Student: The target is the C-terminal domain of a transcriptional regulatory protein from Bacteriovorax sp. BSW11_IV: MNKINEAKARNNSTDEIYLVHEDMKLNKKLQTLAINGSDVSISQTEFKFLCYLIHHKDKLIPRDEIVTNVWGENFYITKNNFNTHVSNLRRKIVESIYTIYAIKGAGIKFSKKEI

The starting nanobody, numbered sequentially, is: QVQLQESGGGLVQAGGSLRLSCAASGSISKFYTFDWDRQAPGKQRELVATILSSGDTTYADSVKGRFTISRDNAKNTVYLQMNSLKPEDTAVYYCNAIYLRNPTEGDQYWGQGTQVTVSS

The two are predicted to dock like this:
């Protein structure tokens, strides 16, 4: 591997701390979010929630699946508390082309906004 | 209330093609999304393809380049063209649609499913 490729390989370790999804840039080490280049205040839990949603874009995700993967196995949350977390995260990403849809009786879906 | 009915499933040899149809009893132009999902025996249902009201499409990685979702608003029908079929594509395929009641909330409607079996 030549010197240029080795330099790119070393720089890839710093690029591995970022998750970039269209208008969103997430720093996985610092657990921070930027949308269209502007920083957005986000909690550690909200960061995990958003990462899970990005990895499952356009999939309808049941509440229990999200609770298990974001809060942990055997964690109990009421429907109202879950809905509050969804609402809070939705508000945090309001400037994005993406949003979180609540689908009655089925779960939530992270997808582009309806035009 | 919209009813969805899938058709076009069947038995096909590996490498073959099938076209699934999802006929709706009402206008599909008012729905936010139509999805095709599939469920193989003993496995969880998985999203295969999505088409938005805008016409934008997305696909599961396992079917990209082989499957194409499309819609015909005049016929109130959504299609899934499945090419280069593999035994791993064997599943019951479900059509479903989401209608938005407001900018952030919606309801989902499902068809009854159609069996696709791909023999090796």
């Amino acid at each position: 591997m030549n010197k240029i490729n080795e330099a790119k390989a070393r720089n890839n370790s710093t690029d591995e701390i970022y998750l970039v999804h269209e208008d969103m840039k997430l720093n996985k080490k610092l657990q921070t979010l930027a949308i269209n280049g502007s920083d957005v205040s986000i909690s550690q839990t909200e960061f995990k929630f958003l990462c899970y949603l990005i990895h499952h874009k356009d999939k309808l995700i049941p509440r229990d699946e999200i609770v298990t993967n974001v809060w942990g196995e055997n964690f109990y949350i009421t429907k109202n508390n879950f809905n509050t977390h969804v609402s809070n995260l939705r508000r945090k990403i309001v400037e994005s082309i993406y949003t979180i849809y609540a689908i009655k009786g089925a779960g939530i879906k992270f997808s582009k906004k309806e035009i | 209330q919209v009813q969805l009915q899938e058709s076009g499933g069947g038995l096909v040899q590996a490498g073959g093609s099938l076209r699934l149809s999802c006929a709706a009893s009402g206008s599909i132009s008012k729905f936010y999304t139509f999805d095709w999902d599939r469920q193989a025996p003993g496995k969880q249902r998985e999203l295969v393809a999505t088409i938005l009201s805008s016409g934008d499409t997305t696909y599961a990685d396992s079917v990209k380049g082989r499957f194409t979702i499309s819609r015909d608003n005049a016929k109130n029908t959504v299609y899934l063209q499945m090419n280069s079929l593999k035994p791993e594509d064997t599943a019951v395929y479900y059509c479903n649609a989401i209608y938005l009641r407001n900018p952030t909330e919606g309801d989902q409607y499902w068809g009854q499913g159609t069996q696709v079996t791909v023999s090796s």

Tutor: All structures and outcomes here are computed, and none has been checked by experiment.

Student: What does T58S/I98V/L100Y do to the nanobody?

Tutor: T58 in CDR2 hydrogen-bonds to target D58. In CDR3, I98 packs against target I103 and K109, and L100 against target Y101 and E114. Computed binding goes down, with no reliable pose. Valine may underfill its site, or tyrosine crowd its own, but the effects can't be separated. The start remains our reference, the best design so far.

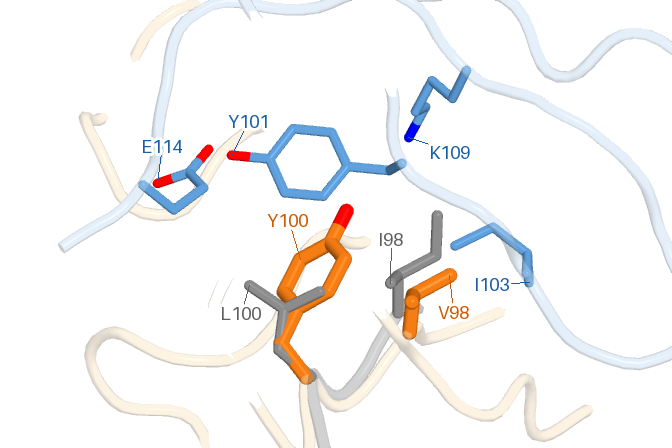
L100Y and I98V near target Y101, I103, K109 and E114, with old side chains gray, new ones orange and target residues blue. Here and below, any dashes link polar atoms that lie close in one sampled model; the text counts only contacts that most of the models share.

Student: How about P103I/T104Q in CDR3?

Tutor: P103 grazes target Y101, while T104 rests against target R90 and pairs its backbone with target A102. The modelled interface deteriorates, and the nanobody's placement becomes uncertain. Losing a rigid proline and a beta-branched threonine might loosen the loop that makes this pairing.

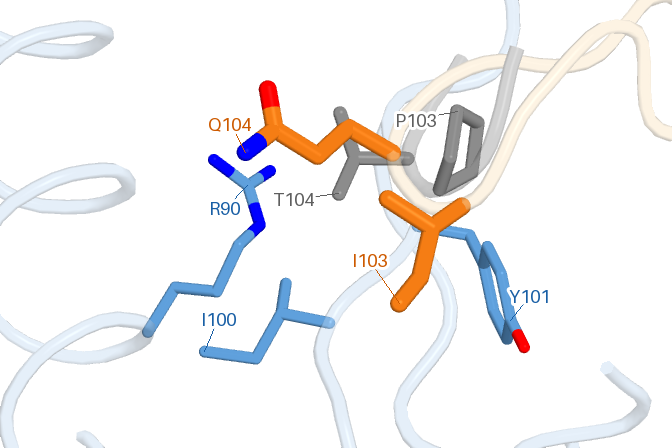
T104Q and P103I with target R90, I100 and Y101.

Student: And S53D/R101A/P103L?

Tutor: S53 in CDR2 hydrogen-bonds to target E114; R101 and P103 only brush target K104 and Y101, respectively. This variant is expected to be a weaker binder and has no dependable pose. Aspartate could repel E114, though the proline is also gone again.

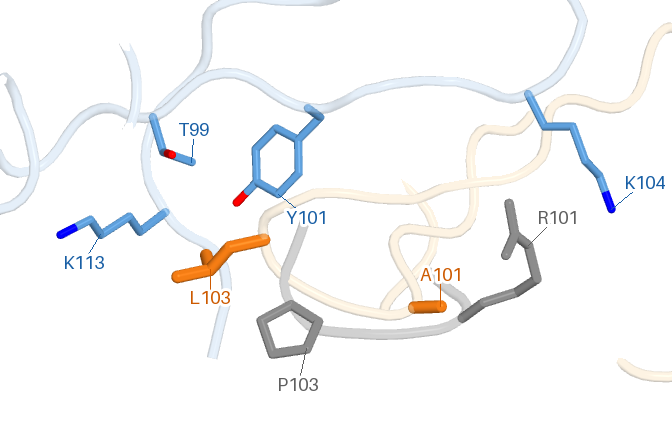
P103L and R101A with target T99, Y101, K104 and K113.

Student: What about S53R alone?

Tutor: It replaces that same serine facing target E114, and computed binding goes up. R53 forms a salt bridge with E114, while binder L100 loses its contact there. Pairing opposite charges probably offers more than the hydroxyl did. This variant becomes the reference.

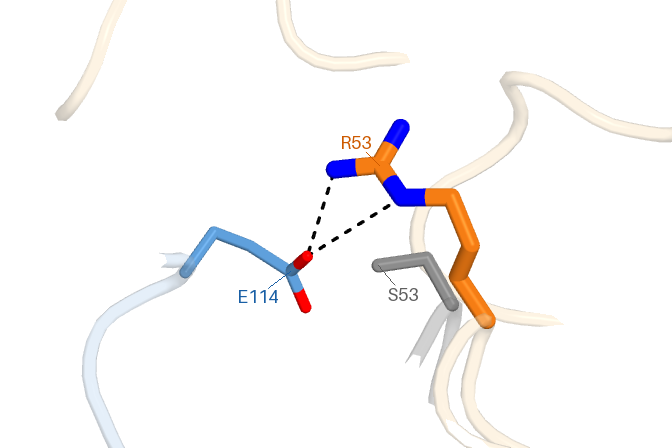
S53R beside target E114.

Student: What happens with Y32R/I98L?

Tutor: Y32 in CDR1 lies against target Y101 and E114, and I98 against target I103. The pair is predicted to destabilize the complex, leaving no trustworthy pose. Arginine might sit poorly near the target's lysines, but neither substitution is isolated.

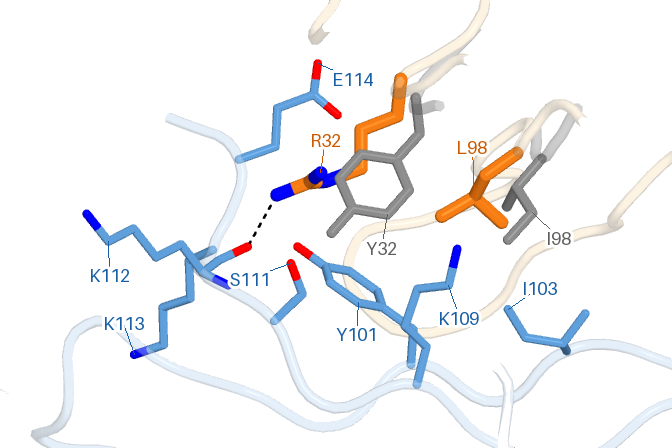
Y32R and I98L with target Y101, I103, K109 and S111 through E114.

Student: And Y32H?

Tutor: Again the tyrosine against target Y101 and E114 is replaced. Computed binding is essentially unchanged, so the reference stays. H32 packs against target K109 and E114 and hydrogen-bonds to E114, while binder T33 gains a hydrogen bond to K109. These contacts may simply offset the lost packing on Y101.

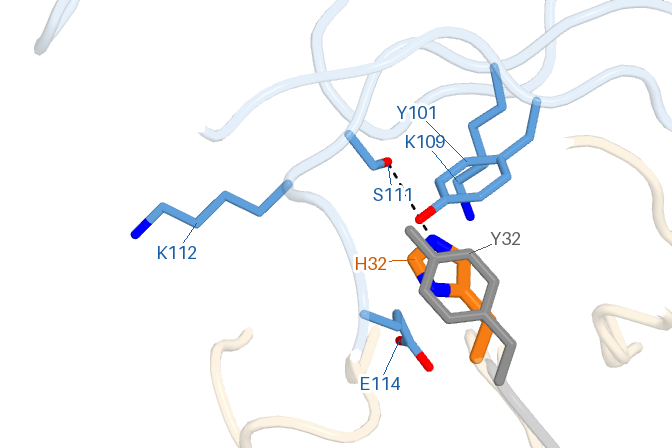
Y32H with target Y101, K109, S111, K112 and E114.

Student: What does Y32Q/L100D give?

Tutor: Both original residues contact target Y101, and Y32 also reaches target E114. The modelled interface deteriorates sharply, and no convincing pose emerges. Removing both hydrophobic partners of Y101 while putting an acid near E114 is a plausible cause.

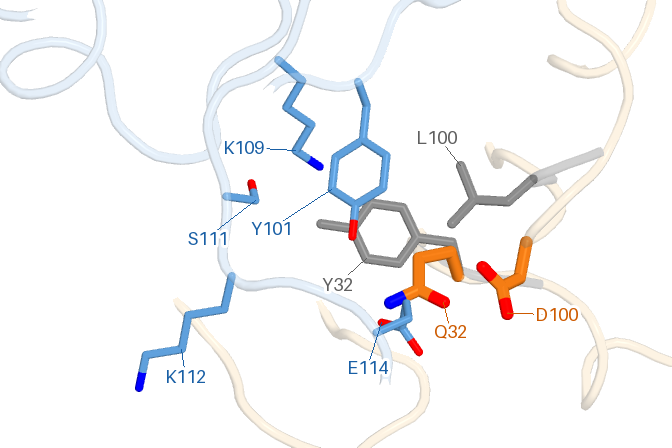
Y32Q and L100D overlaid on the reference's pose, with target Y101, K109, S111, K112 and E114.

Student: How does Y32H/D56E/T58S fare?

Tutor: Y32 packs against target Y101 and E114. In CDR2, D56 has no consistent partner and T58 now only skims target D58. The variant is expected to be a stronger binder and becomes the reference. H32 lies against target K109 and E114; elsewhere, binder T33 hydrogen-bonds to K109, L52 meets target D58 and I98 meets target L60. Y32H alone was neutral, so the CDR2 substitutions seem to contribute, but neither makes a lasting contact that explains how.

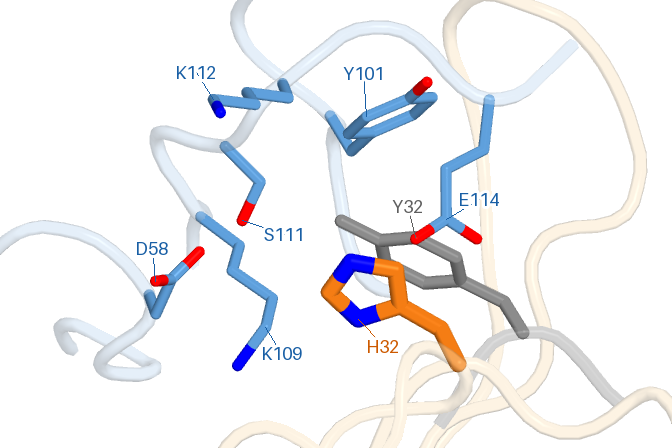
Y32H with target D58, Y101, K109, S111, K112 and E114.

Student: What about L52Y/I98L?

Tutor: L52 in CDR2 rests on target D58, and I98 on target L60, I103 and K109. Together the substitutions are predicted to stabilize the complex, and both carry forward. Y52 packs against target D58 and K112, hydrogen-bonding to D58 and the K112 backbone. Binder H32 also bonds to that backbone, and D35 regains an earlier salt bridge to K109 as H32 and T33 leave that lysine. L98 makes only light contact, so tyrosine, offering both a ring and a hydroxyl, is the likelier contributor.

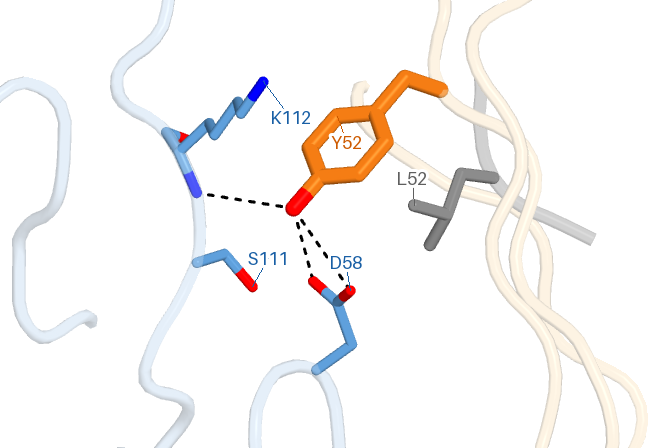
L52Y with target D58, S111 and K112.

Student: And L100M/R101E/N102T in CDR3?

Tutor: L100 sits against target Y101 and E114, R101 grazes target K104, and N102 has no regular partner. Computed binding goes down steeply, with no reliable pose. The more flexible methionine or the charge reversal could unsettle the loop; which matters is unclear.

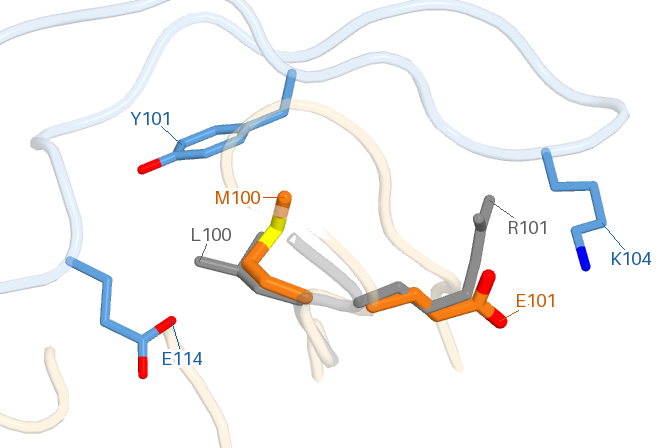
L100M and R101E with target Y101, K104 and E114.

Student: What does Y52F/L98F do?

Tutor: Y52 hydrogen-bonds to target D58 and the K112 backbone, while L98 lightly touches target Y101, I103 and K109. This is expected to be a much weaker binder. The pose shifts: F98 packs against those three residues, but F52 hardly reaches the target, and binder T50 and E56 lose their packing. The missing hydroxyl may release CDR2, or the bulkier F98 may push the nanobody aside.

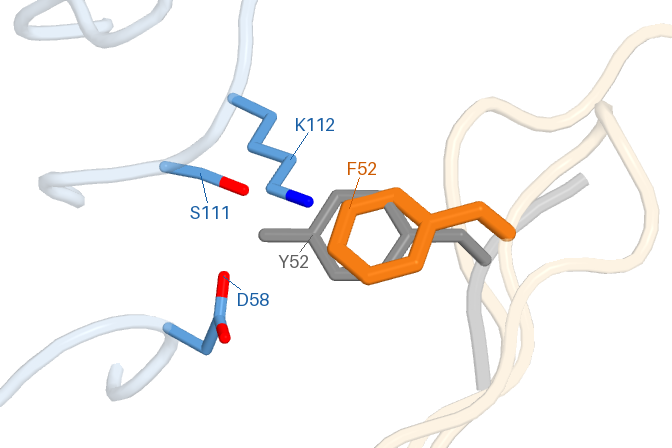
Y52F with target D58, S111 and K112.

Student: How about T104I alone?

Tutor: T104 contacts target R90 and pairs with the backbone of target A102. The modelled interface is about as good as before, and the reference stands. I104 keeps both interactions, suggesting that threonine's hydroxyl is dispensable. New hydrogen bonds from binder Y52 to target S111 and binder Q108 to target K109 bring no clear gain.

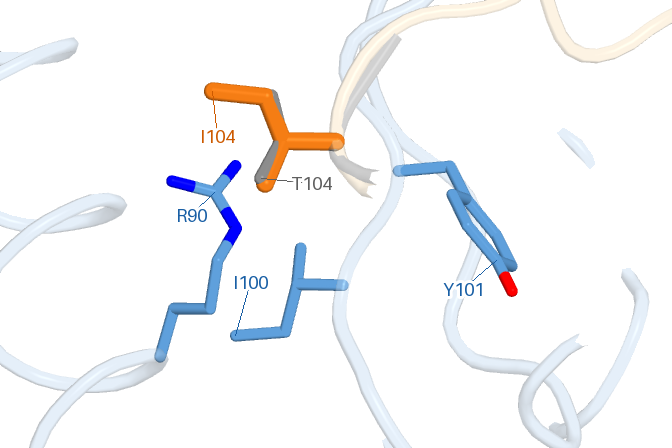
T104I with target R90, I100 and Y101.

Student: And L100E/T104I/D107E?

Tutor: L100 packs against target Y101 and E114, T104 meets target R90 and A102, and D107 brushes target I103. The set is predicted to destabilize the complex severely, and the pose is unresolved. T104I was tolerated alone, so suspicion falls on the others, especially L100E, which brings a negative charge toward E114.

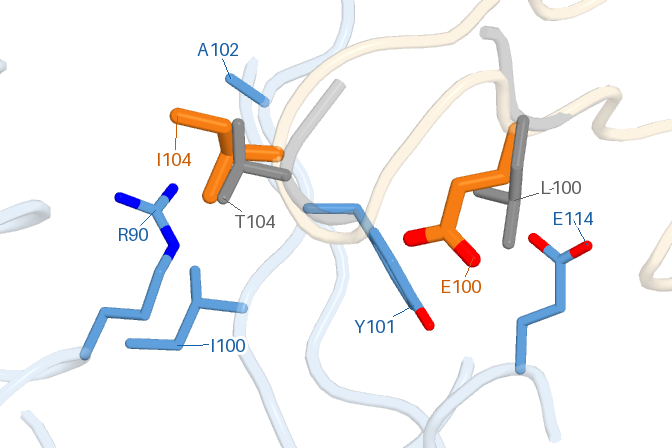
T104I and L100E overlaid on the reference's pose, with target R90, I100, Y101, A102 and E114.

Student: What comes of S58D/T104L/E105N?

Tutor: S58 skims target K57 and D58, T104 holds its R90 and A102 contacts, and E105 grazes target Y101 and A102. Computed binding goes down a long way, without a credible pose. The new aspartate may repel target D58, and leucine lacks the beta branch shared by threonine and isoleucine, which could help keep the backbone extended.

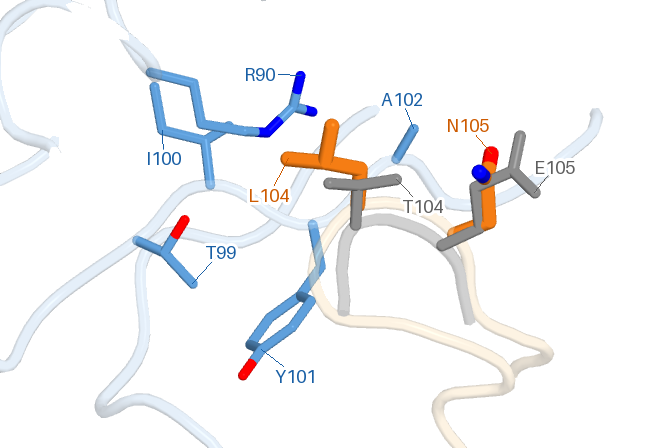
T104L and E105N overlaid on the reference's pose, with target R90 and T99 through A102.

Student: What about H32Y/Y52L/R53S, restoring three starting residues?

Tutor: H32 and Y52 both bond to the target K112 backbone, Y52 also bonds to target D58, and H32 contacts target E114, which R53 now touches only lightly. The modelled interface deteriorates greatly. Y32 still bonds to the target backbone, but L52 only packs against K112, S53 has no steady partner, and binder L47 and T50 lose contacts with target K59 and D58. A weakened CDR2 grip seems the likeliest explanation.

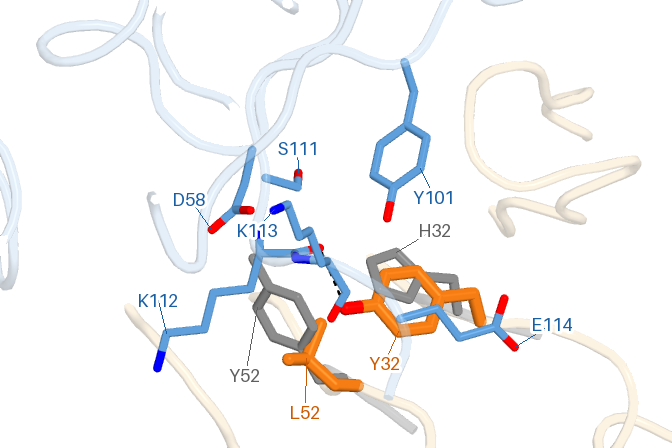
H32Y and Y52L with target D58, Y101 and S111 through E114.

Student: And E56D/D107F?

Tutor: E56 packs and forms a salt bridge with target K112, but lies near the like-charged target E22; D107 brushes target I103. Computed binding holds about level, so neither substitution is kept. D56 retains the salt bridge and avoids E22 but loses the packing, while F107 settles against target K104. The gains and losses may cancel.

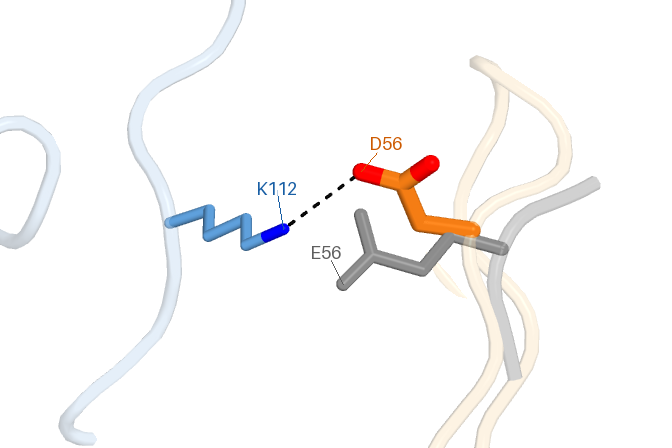
E56D beside target K112.

Student: How does T50N/N102F do?

Tutor: T50 in CDR2 rests against target D58, and N102 has no stable contact. The variant is expected to be a weaker binder. N50 still meets D58 and F102 finds no partner. Binder L47 loses target K59, yet H32 and L98 gain packing on target Y101, so the contacts don't readily explain the decline.

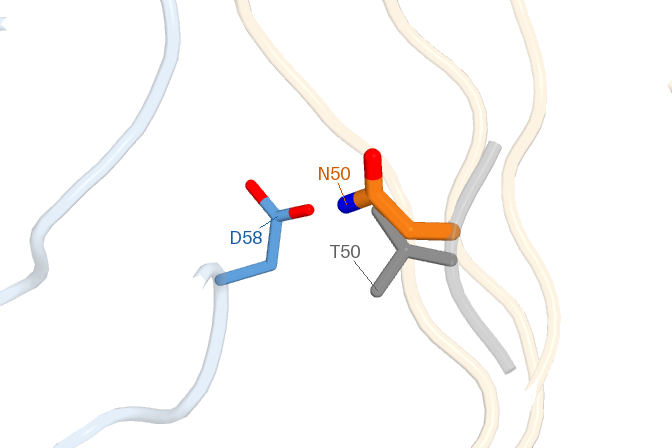
T50N beside target D58.

Student: What about K30R/D35A?

Tutor: In CDR1, K30 has no consistent target contact, while D35 forms a salt bridge with target K109. The modelled interface improves, making this the reference. Neither new residue contacts the target steadily, but binder Q108 now hydrogen-bonds to K109, and H32 and Y52 to target S111. Removing the aspartate may let the surfaces settle differently, although K30R could contribute and similar bonds brought no gain with T104I.

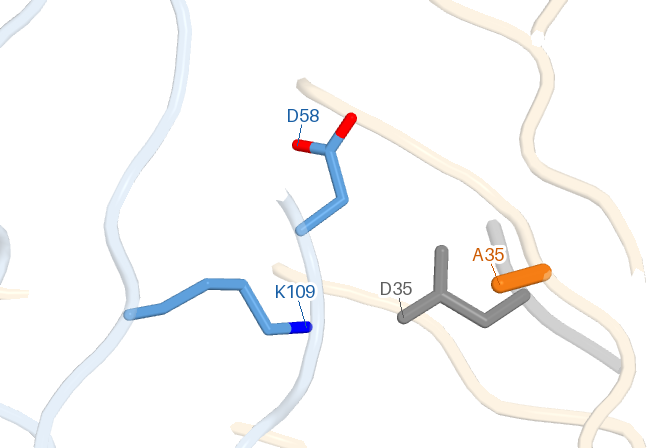
D35A with target D58 and K109.

Student: Which design comes out best overall?

Tutor: That last variant, carrying K30R/Y32H/D35A/L52Y/S53R/D56E/T58S/I98L. It is expected to be a far stronger binder than the start, and its interface is predicted with confidence: QVQLQESGGGLVQAGGSLRLSCAASGSISRFHTFAWDRQAPGKQRELVATIYRSGETSYADSVKGRFTISRDNAKNTVYLQMNSLKPEDTAVYYCNALYLRNPTEGDQYWGQGTQVTVSS

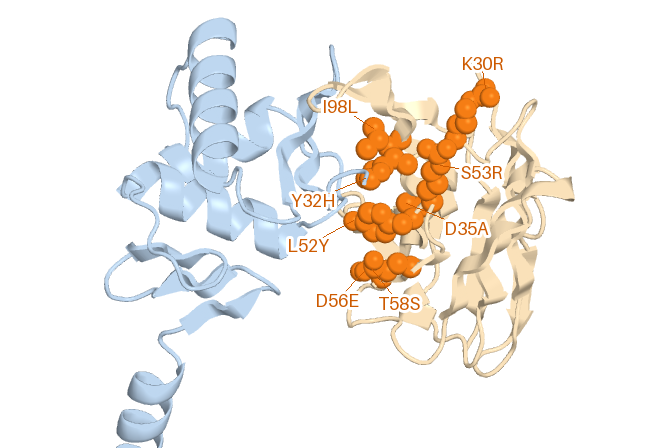
The whole final complex, with the target pale blue, the binder pale orange and side chains that differ from the start as orange spheres.

Student: So what does this target want from a binder?

Tutor: The predictions favor a polar grip on target D58 and the stretch from S111 to E114. That means tyrosine at binder position 52, bonding to D58, S111 and the K112 backbone; arginine at 53, facing E114; and a hydrogen-bonding ring at 32, either histidine or tyrosine. An acid at 56 pairs with target K112, while binder L47, T50 and S58 cover target K57 to K59, and W110 rests on target L60.

In CDR3, they favor leucine at 100 against target Y101, and threonine or isoleucine at 104 against target R90, with the backbones of 104 and 106 bonded to target A102. Binder Q108 can engage target K109, whose salt bridge to position 35 appears dispensable.

They disfavor acids at binder positions 53, 58 and 100, near the target's own acids, along with losing the hydroxyl at 52 or replacing L100 or P103. Those warnings all come from combined substitutions, so each is tentative.